# Shaping a nanobody against a UPF0235 protein

A proline, set in a loop just after two leucines, marks one end of the site considered here, which also takes in strands bearing valines, isoleucines and several lysines. The target is UPF0235 protein DCL92_02560 from the Microgenomates group, and the binder is a 115-residue nanobody.

Target sequence: MVNHPSTGNMHLTIVAKPKKKQEKVVQIDPTTYAVSIKEPPIDGRANDAIIKSLSKYFSISPSQIALISGHTAKIKVVEVPDHLVNFELLPKQKSLF

Starting nanobody: QVQLQESGGGLVQPGGSLRLSCAASGSISDIDKIGWYRQPPGKQREWVATIFDDDLTIYADSVKGRFAISRDNAKNTVYLQMNDLKPEDTAVYYCNAIKGLSNSWGQGTQVTVSS

Here is the predicted structure of the unmutated complex.
């Protein structure tokens, strides 16, 4: 049986970290991401940079990412297509022993 | 590379409390984030709580209001205060630290909540 791709949306929690030397996205869990950006947290510039970083990370258009809440807060919620189930992850974690 | 060692696990009755410690081999004041994860029996590892370098804290929904993450930079230690423990909190708890490209994990400490 072939599984059909999902056609809905899902919410991701974004912890914004502005004014960093390097852009990066760190997955904390499947629906929670820390996003470091170079831009200051002024007048939506951080929000635009976050959307752009997520667009690169998930390989989707910025128009597919909607900021739902947290426009002026460090903790933000975005809505993305839920067919991104197999999100590319940042470097592997160490083995546990 | 920072080395991490968890401690403070044990057997506790439902409704009880434990405080886990994560001792780091070096300074934690410049680590990007430190977090707690847990692996319940027969399940995948799941996120519990994170503290960032600016002291912002975030929690998984299942532990909000019951768990509190904190740190003591002078002791290079991060804590997880676990209150009102439930059987579903039974797991091996792991500490994780990210500094730049370095991703370090501890060996884990067992927490068992059972009557």
């Amino acid at each position: 049986m072939v599984n059909h791709p999902s056609t809905g949306n899902m919410h991701l929690t974004i912890v914004a970290k502005p004014k960093k030397k390097q852009e990066k996205v760190v997955q904390i869990d499947p629906t929670t991401y820390a996003v470091s950006i170079k831009e200051p947290p002024i007048d939506g510039r951080a929000n635009d940079a976050i959307i752009k970083s997520l667009s690169k990370y998930f390989s989707i258009s910025p128009s597919q990412i909607a900021l739902i809440s947290g426009h002026t807060a460090k903790i933000k919620v975005v809505e993305v297509p839920d067919h991104l189930v197999n999100f590319e992850l940042l470097p592997k974690q160490k083995s546990l022993f | 590379q920072v080395q991490l060692q968890e401690s403070g696990g044990g057997l506790v009755q439902p409704g009880g409390s434990l405080r886990l410690s994560c001792a780091a081999s070096g300074s934690i004041s410049d680590i990007d984030k430190i977090g707690w994860y847990r692996q319940p029996p027969g399940k995948q590892r799941e996120w519990v709580a994170t503290i960032f370098d600016d002291d912002l804290t975030i929690y998984a929904d299942s532990v909000k209001g019951r768990f509190a993450i904190s740190r003591d930079n002078a002791k290079n230690t991060v804590y997880l205060q676990m209150n009102d423990l439930k059987p579903e909190d039974t797991a091996v708890y792991y500490c994780n630290a990210i500094k730049g490209l370095s991703n370090s994990w501890g060996q884990g400490t067992q927490v068992t909540v059972s009557s």

Every structure and effect here comes from comparing computer-predicted complexes, and none is measured. Numbering runs sequentially along each chain rather than following an antibody scheme. Each round makes replacements in the parent, the best nanobody so far. The first parent has no reliably modelled position on the target.

## 1. What does p.Asp54Pro do in CDR2?

It is predicted to impair binding. Proline removes a negative charge and restricts the backbone, but neither version docks convincingly, so contacts cannot explain the result. The parent stays.

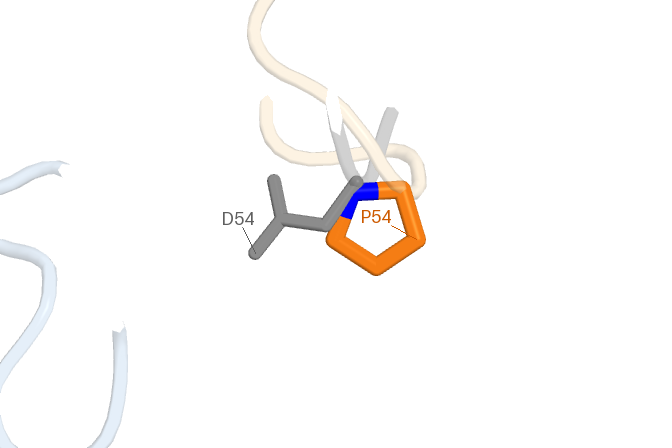
Close-up of p.Asp54Pro with the parent overlaid on the variant's pose, old side chain gray and new orange; target residues, blue in these views, are too distant to appear. Here and below, any dashes link polar atoms that lie close in one sampled model; a bond that most other predictions lack is treated as absent in the text.

## 2. How do p.Leu56Phe, p.Gly100Thr and p.Asn103Lys fare together?

The trio is predicted to impair binding and is dropped. It adds a ring to CDR2, and a branched side chain and positive charge to CDR3. Placement remains uncertain, and no single change can be blamed.

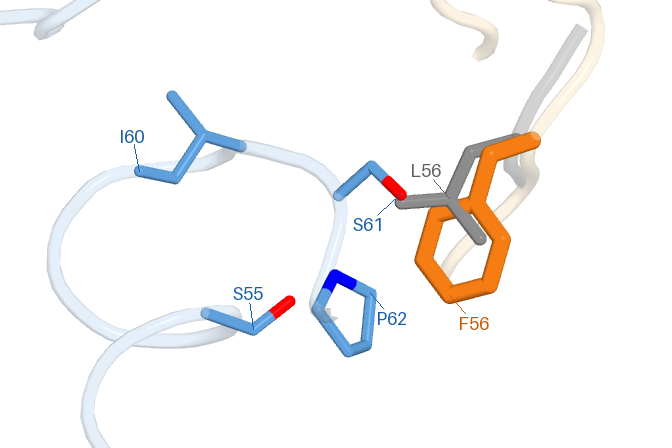
p.Leu56Phe, overlaid with the parent, near target Ser55, Ile60, Ser61 and Pro62.

## 3. What follows from p.Asp53Tyr?

Impaired binding is predicted. A large aromatic replaces a small acid in CDR2 without settling the nanobody on the target, so Asp53 stays.

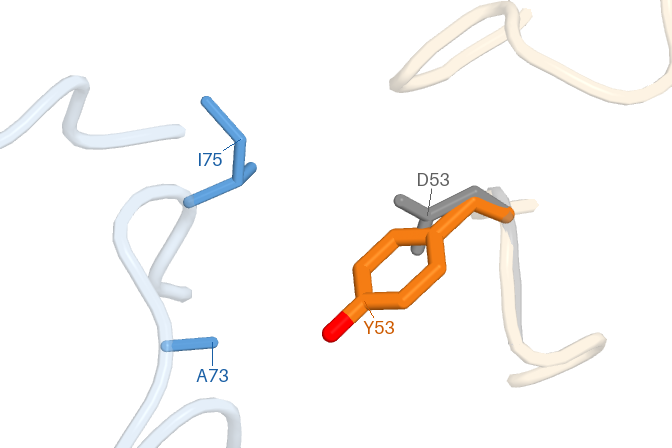
p.Asp53Tyr, overlaid with the parent, near target Ala73 and Ile75.

## 4. What about p.Asp53Gly, p.Ile98Val and p.Ser104Gly?

Together they are predicted to impair binding. All three shrink side chains in CDR2 or CDR3, and the glycines may loosen those loops, but there is no dependable interface to inspect. The set is discarded.

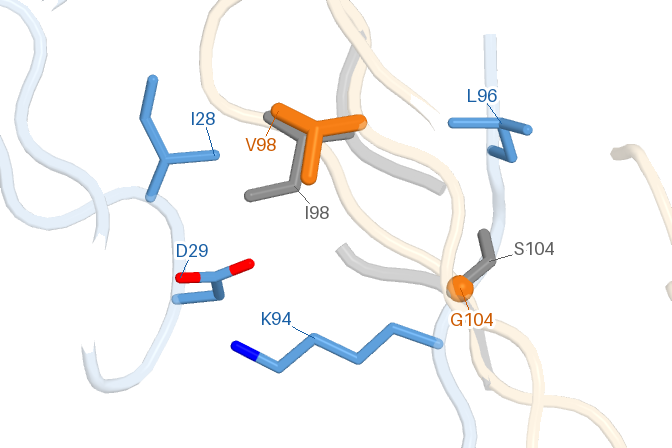
p.Ile98Val and p.Ser104Gly, overlaid with the parent, near target Ile28, Asp29, Lys94 and Leu96.

## 5. How does p.Phe52Arg compare?

This replacement is predicted to impair binding and is not kept. A hydrophobic CDR2 ring becomes a flexible, positive side chain, with the docking still unresolved.

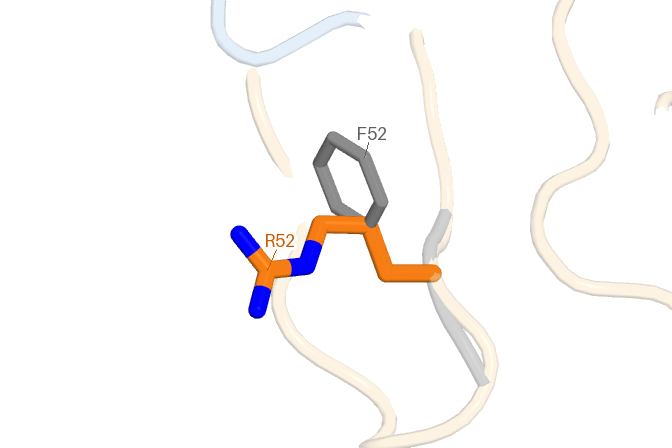
p.Phe52Arg, overlaid with the parent, with no target residue in range.

## 6. And p.Phe52Ala at the same position?

Alanine is also predicted to impair binding, so Phe52 remains. Since charged and small substitutes both lose ground, the ring itself may matter, though no trustworthy pose shows how.

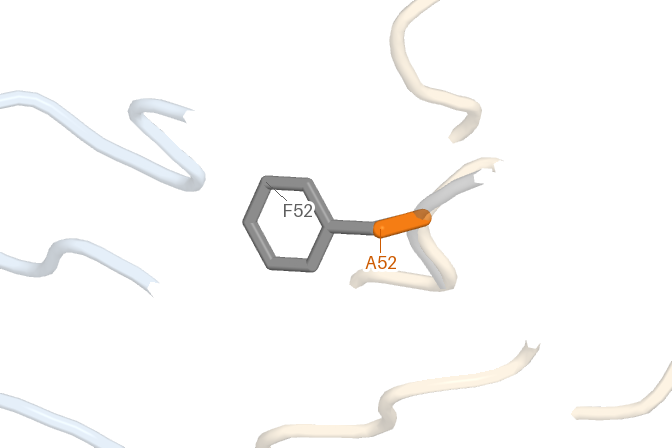
p.Phe52Ala, overlaid with the parent, with no target residue nearby.

## 7. What is the effect of p.Asp54Gln?

The prediction is impaired binding. Glutamine keeps this CDR2 position polar but, like proline, removes its charge. That shared loss is a possible cause, unconfirmed by any reliable contact. Asp54 stays.

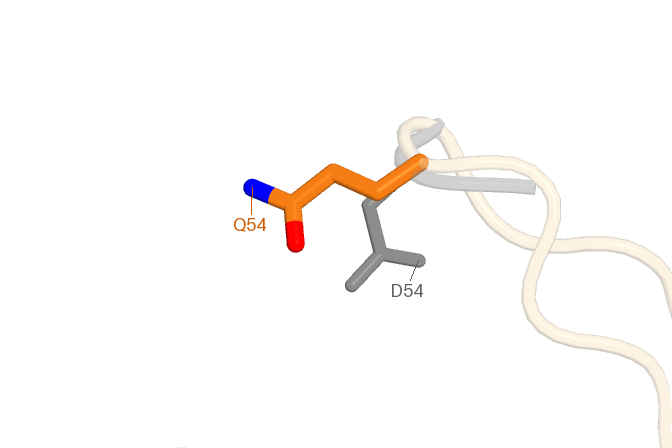
p.Asp54Gln, overlaid with the parent, with no target residue close enough to draw.

## 8. What happens with p.Asp53Asn?

It is predicted to impair binding and is set aside. Asparagine nearly matches aspartate in shape, which suggests that charge matters here in CDR2, although the nanobody's placement is still doubtful.

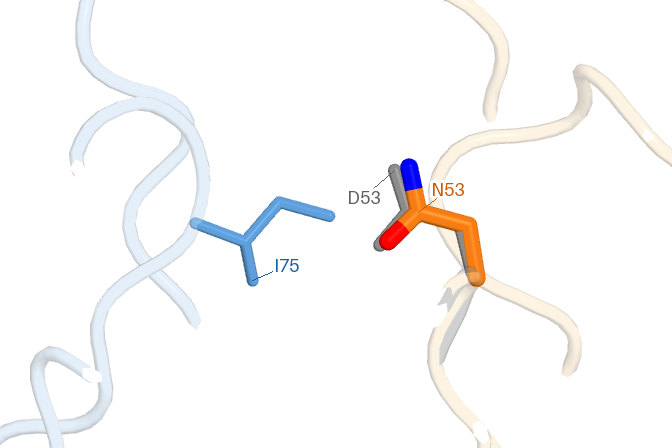
p.Asp53Asn, overlaid with the parent, near target Ile75.

## 9. Where does p.Leu56Trp lead?

Tryptophan is predicted to impair binding. The extra bulk in CDR2 yields no credible docking, leaving the cause unclear and the starting sequence still the parent.

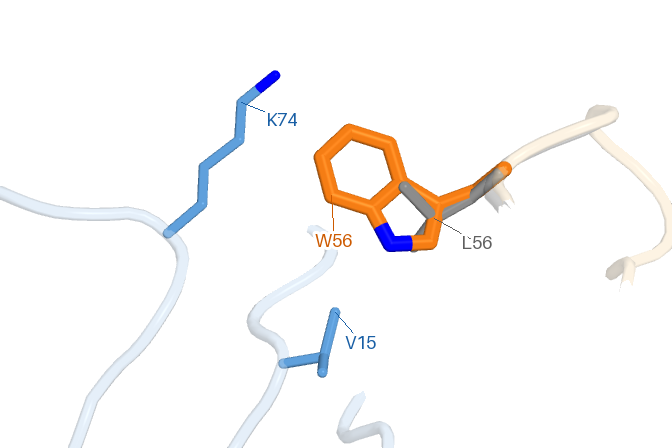
p.Leu56Trp, overlaid with the parent, near target Val15 and Lys74.

## 10. What do p.Ile28Val, p.Lys99Glu and p.Gly100Ala do together?

They are predicted to improve binding, and this variant becomes the parent. A defined pose emerges: in CDR3, Glu99 grazes target Lys24 and Ala100 makes a backbone hydrogen bond to target Gln93. The binder's Val28, in CDR1, has no lasting contact. Swapping a positive charge for a negative one plausibly suits this lysine-rich surface, but no replacement is tested alone.

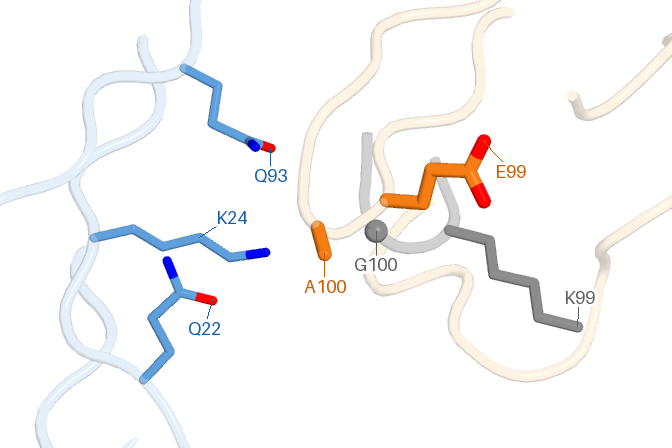
p.Gly100Ala and p.Lys99Glu with target Gln22, Lys24 and Gln93.

## 11. How does p.Ala100Ser behave?

Predicted binding is essentially unchanged, and Ala100 stays. The backbone hydrogen bond to target Gln93 gives way to a light touch on target Lys24, suggesting that this particular bond is dispensable.

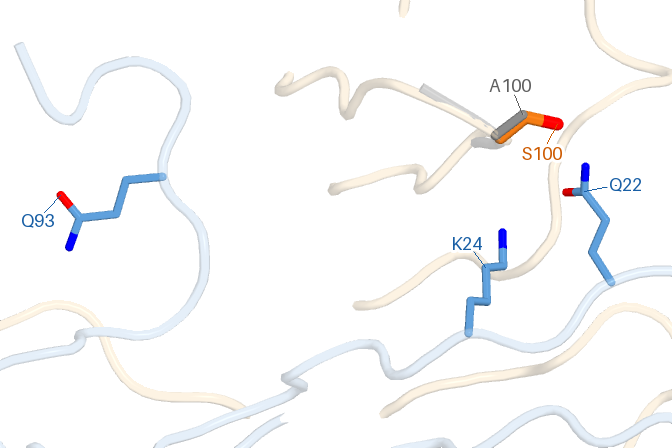
p.Ala100Ser with target Gln22, Lys24 and Gln93.

## 12. What comes of p.Leu101Phe?

It makes little difference to predicted binding, so the parent is retained. Leu101 in CDR3 only brushes target Gln93, and phenylalanine finds no consistent partner. The position seems peripheral.

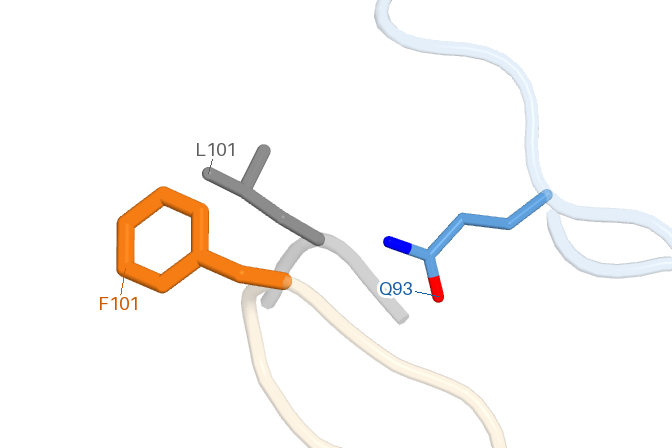
p.Leu101Phe with target Gln93.

## 13. What does p.Lys33Gln do in CDR1?

It is predicted to improve binding greatly and is carried forward. Lys33 rests against target Val26, whereas Gln33 lightly touches target Lys17, Val26, Ile28 and Ala34. Elsewhere, binder Ser102 gains a backbone hydrogen bond to target Gln93. Glutamine's own contacts are faint, so the benefit probably comes from removing a positive charge beside a hydrophobic patch bordered by lysines.

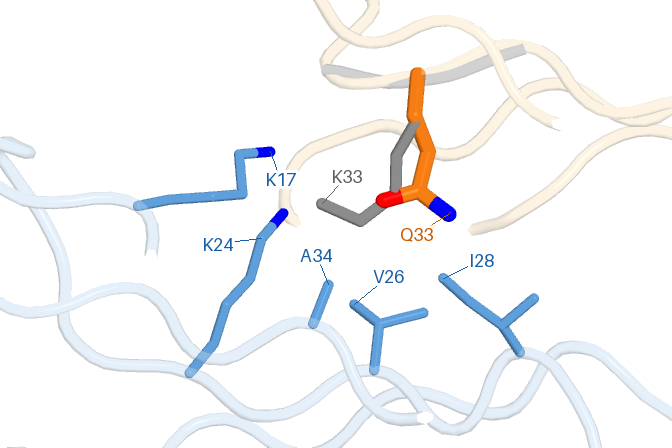
p.Lys33Gln with target Lys17, Lys24, Val26, Ile28 and Ala34.

## 14. How do p.Phe52Gly, p.Leu101Phe and p.Asn103His fare?

The combination is predicted to impair binding severely and is rejected. The pose becomes unreliable. In the parent, Phe52 lies against target Val15, Lys17, Ile28 and Ala34, while Asn103 hydrogen-bonds to the backbone of target Pro91. Since p.Leu101Phe was neutral in the previous parent, suspicion falls on the other two, without separating them.

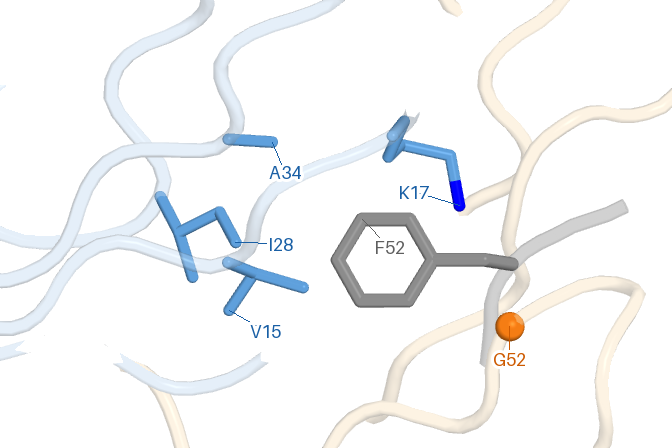
p.Phe52Gly with target Val15, Lys17, Ile28 and Ala34.

## 15. What about p.Leu56Tyr, p.Asn96Arg and p.Asn103Ser?

These are predicted to impair binding sharply, and the parent stands. Leu56 only skims target Val15 and Lys74; tyrosine presses against both and target Ile75. Arg96 in CDR3 trades asparagine's packing against target Pro91 for a hydrogen bond to the backbone of target Gln27, and Ser103 loses the bond to Pro91.

Binder Asp32 gains a salt bridge to target Lys17, but binder Tyr37, Trp105 and Ser102 lose contacts with target Pro91, Leu90 and Gln93, respectively. The gains apparently cannot offset releasing this stretch of the target.

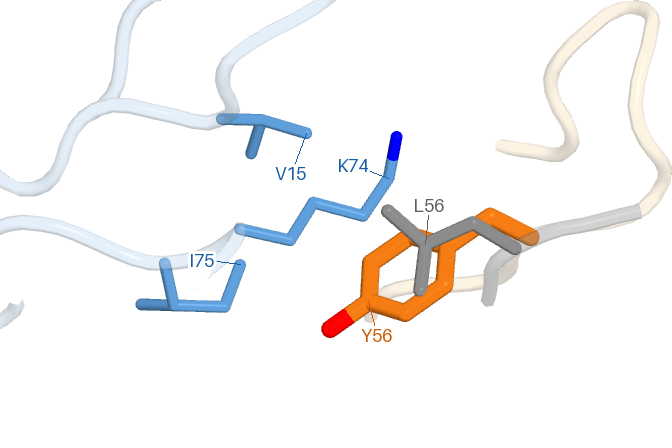
p.Leu56Tyr with target Val15, Lys74 and Ile75.

## 16. What follows from p.Asp32Phe, p.Asp53Gly and p.Ser102Thr?

A large impairment of binding is predicted, so none is kept. In the parent, Asp32 in CDR1 and Asp53 form salt bridges with target Lys24 and Lys20, and Ser102 bonds through its backbone to target Gln93. The variant no longer docks dependably. Losing both acids is a plausible cause, though threonine may contribute.

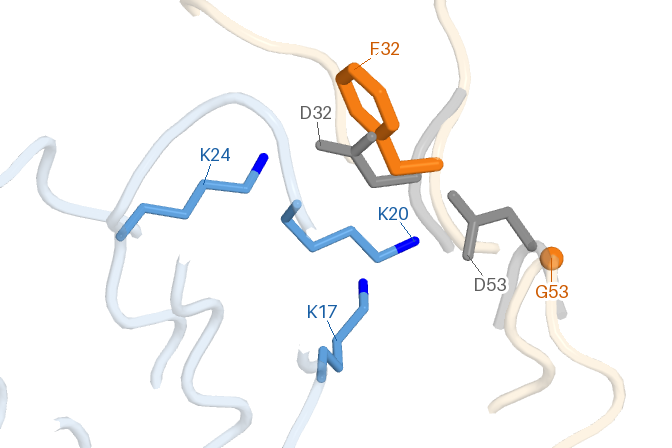
p.Asp32Phe and p.Asp53Gly, laid onto the parent's pose, with target Lys17, Lys20 and Lys24.

## 17. How do p.Phe52Tyr, p.Leu56Val and p.Asn103Asp compare?

This set is predicted to impair binding heavily and is dropped. No credible pose survives. Tyrosine adds a hydroxyl at Phe52's largely hydrophobic patch, valine shortens a marginal contact, and aspartate cannot donate a hydrogen bond to the backbone carbonyl of target Pro91 as asparagine can. Their shares of the loss are unknown.

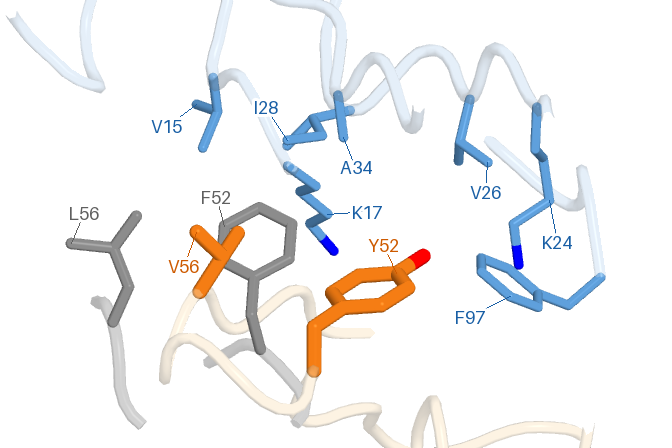
p.Phe52Tyr and p.Leu56Val with target residues including Val15, Lys17, Ile28 and Ala34.

## 18. What happens with p.Asp32Glu, p.Phe52Leu and p.Ile98Trp?

Together they are predicted to impair binding greatly, leaving the parent in place. Docking again turns uncertain. Glutamate lengthens the acid paired with target Lys24, leucine removes the ring at 52, and tryptophan adds bulk where Ile98 meets target Val26. Shape may matter even when charge or hydrophobicity is preserved.

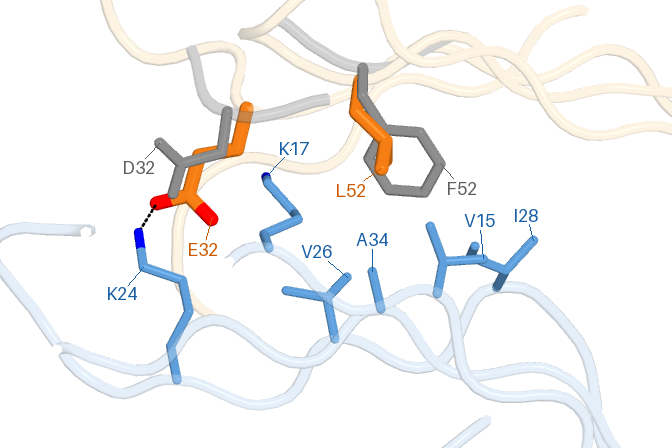
p.Phe52Leu and p.Asp32Glu with target Val15, Lys17, Lys24, Val26, Ile28 and Ala34.

## 19. What is the effect of p.Leu56Glu?

It is predicted to impair binding and is not adopted. Leucine's light contact with target Val15 and Lys74 becomes a salt bridge to target Lys17, which binder Asp54 also engages. However, Tyr37 leaves target Pro91, Phe52 leaves target Ile28, and Ser102 loses its bond to target Gln93. The new charge pairs may pull the nanobody away from a better fit.

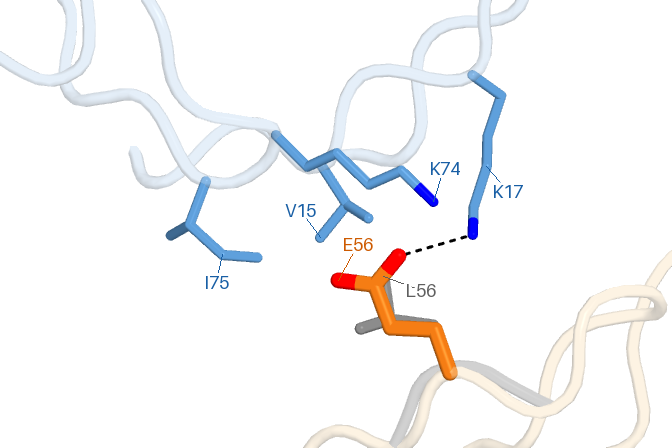
p.Leu56Glu with target Val15, Lys17, Lys74 and Ile75.

## What does this target want from a binder?

The best design comes from round 13 and carries p.Ile28Val, p.Lys33Gln, p.Lys99Glu and p.Gly100Ala. It is predicted to bind far better than the start, with moderate confidence in the interface.

Final nanobody: QVQLQESGGGLVQPGGSLRLSCAASGSVSDIDQIGWYRQPPGKQREWVATIFDDDLTIYADSVKGRFAISRDNAKNTVYLQMNDLKPEDTAVYYCNAIEALSNSWGQGTQVTVSS

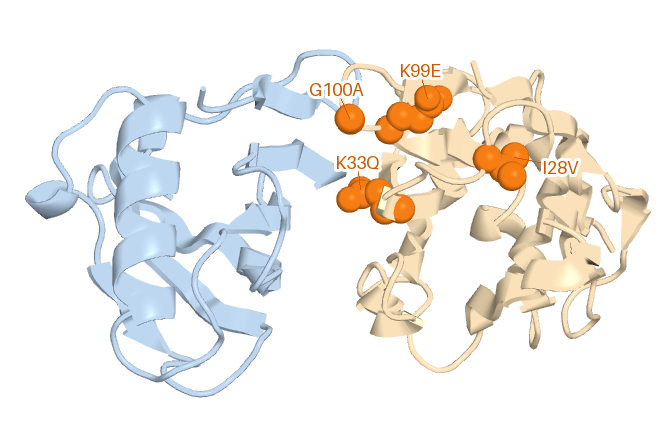
The final complex, with the target pale blue, the binder pale orange and side chains that differ from the start as orange spheres.

The predictions favor hydrophobic side chains over the target's strands: binder Phe52 against Val15, Lys17, Ile28 and Ala34, binder Ile58 against Val15, and binder Ile98 against Val26. Framework Trp47 covers target Ile28 and Asp29.

Around this patch they favor short acids, with binder Asp32, Asp53 and Asp54 pairing with target Lys24, Lys20 and Lys74, respectively. Binder Glu99 adds a backbone hydrogen bond to Lys24, and position 33 does better with neutral glutamine than with lysine.

They also favor holding the target's Leu90–Pro91 loop with the framework aromatics Tyr37 and Trp105, with Tyr37 also bonding to the backbone of target Ile28. Binder Asn96 rests against Pro91, Asn103 hydrogen-bonds to its backbone, and Ser102 bonds to target Gln93. Positions 100 and 101 appear more tolerant.

The models argue against replacing Phe52, removing the CDR2 acids, or placing lysine at 33. They also disfavor gaining contacts at position 56 while losing the hold on target Pro91.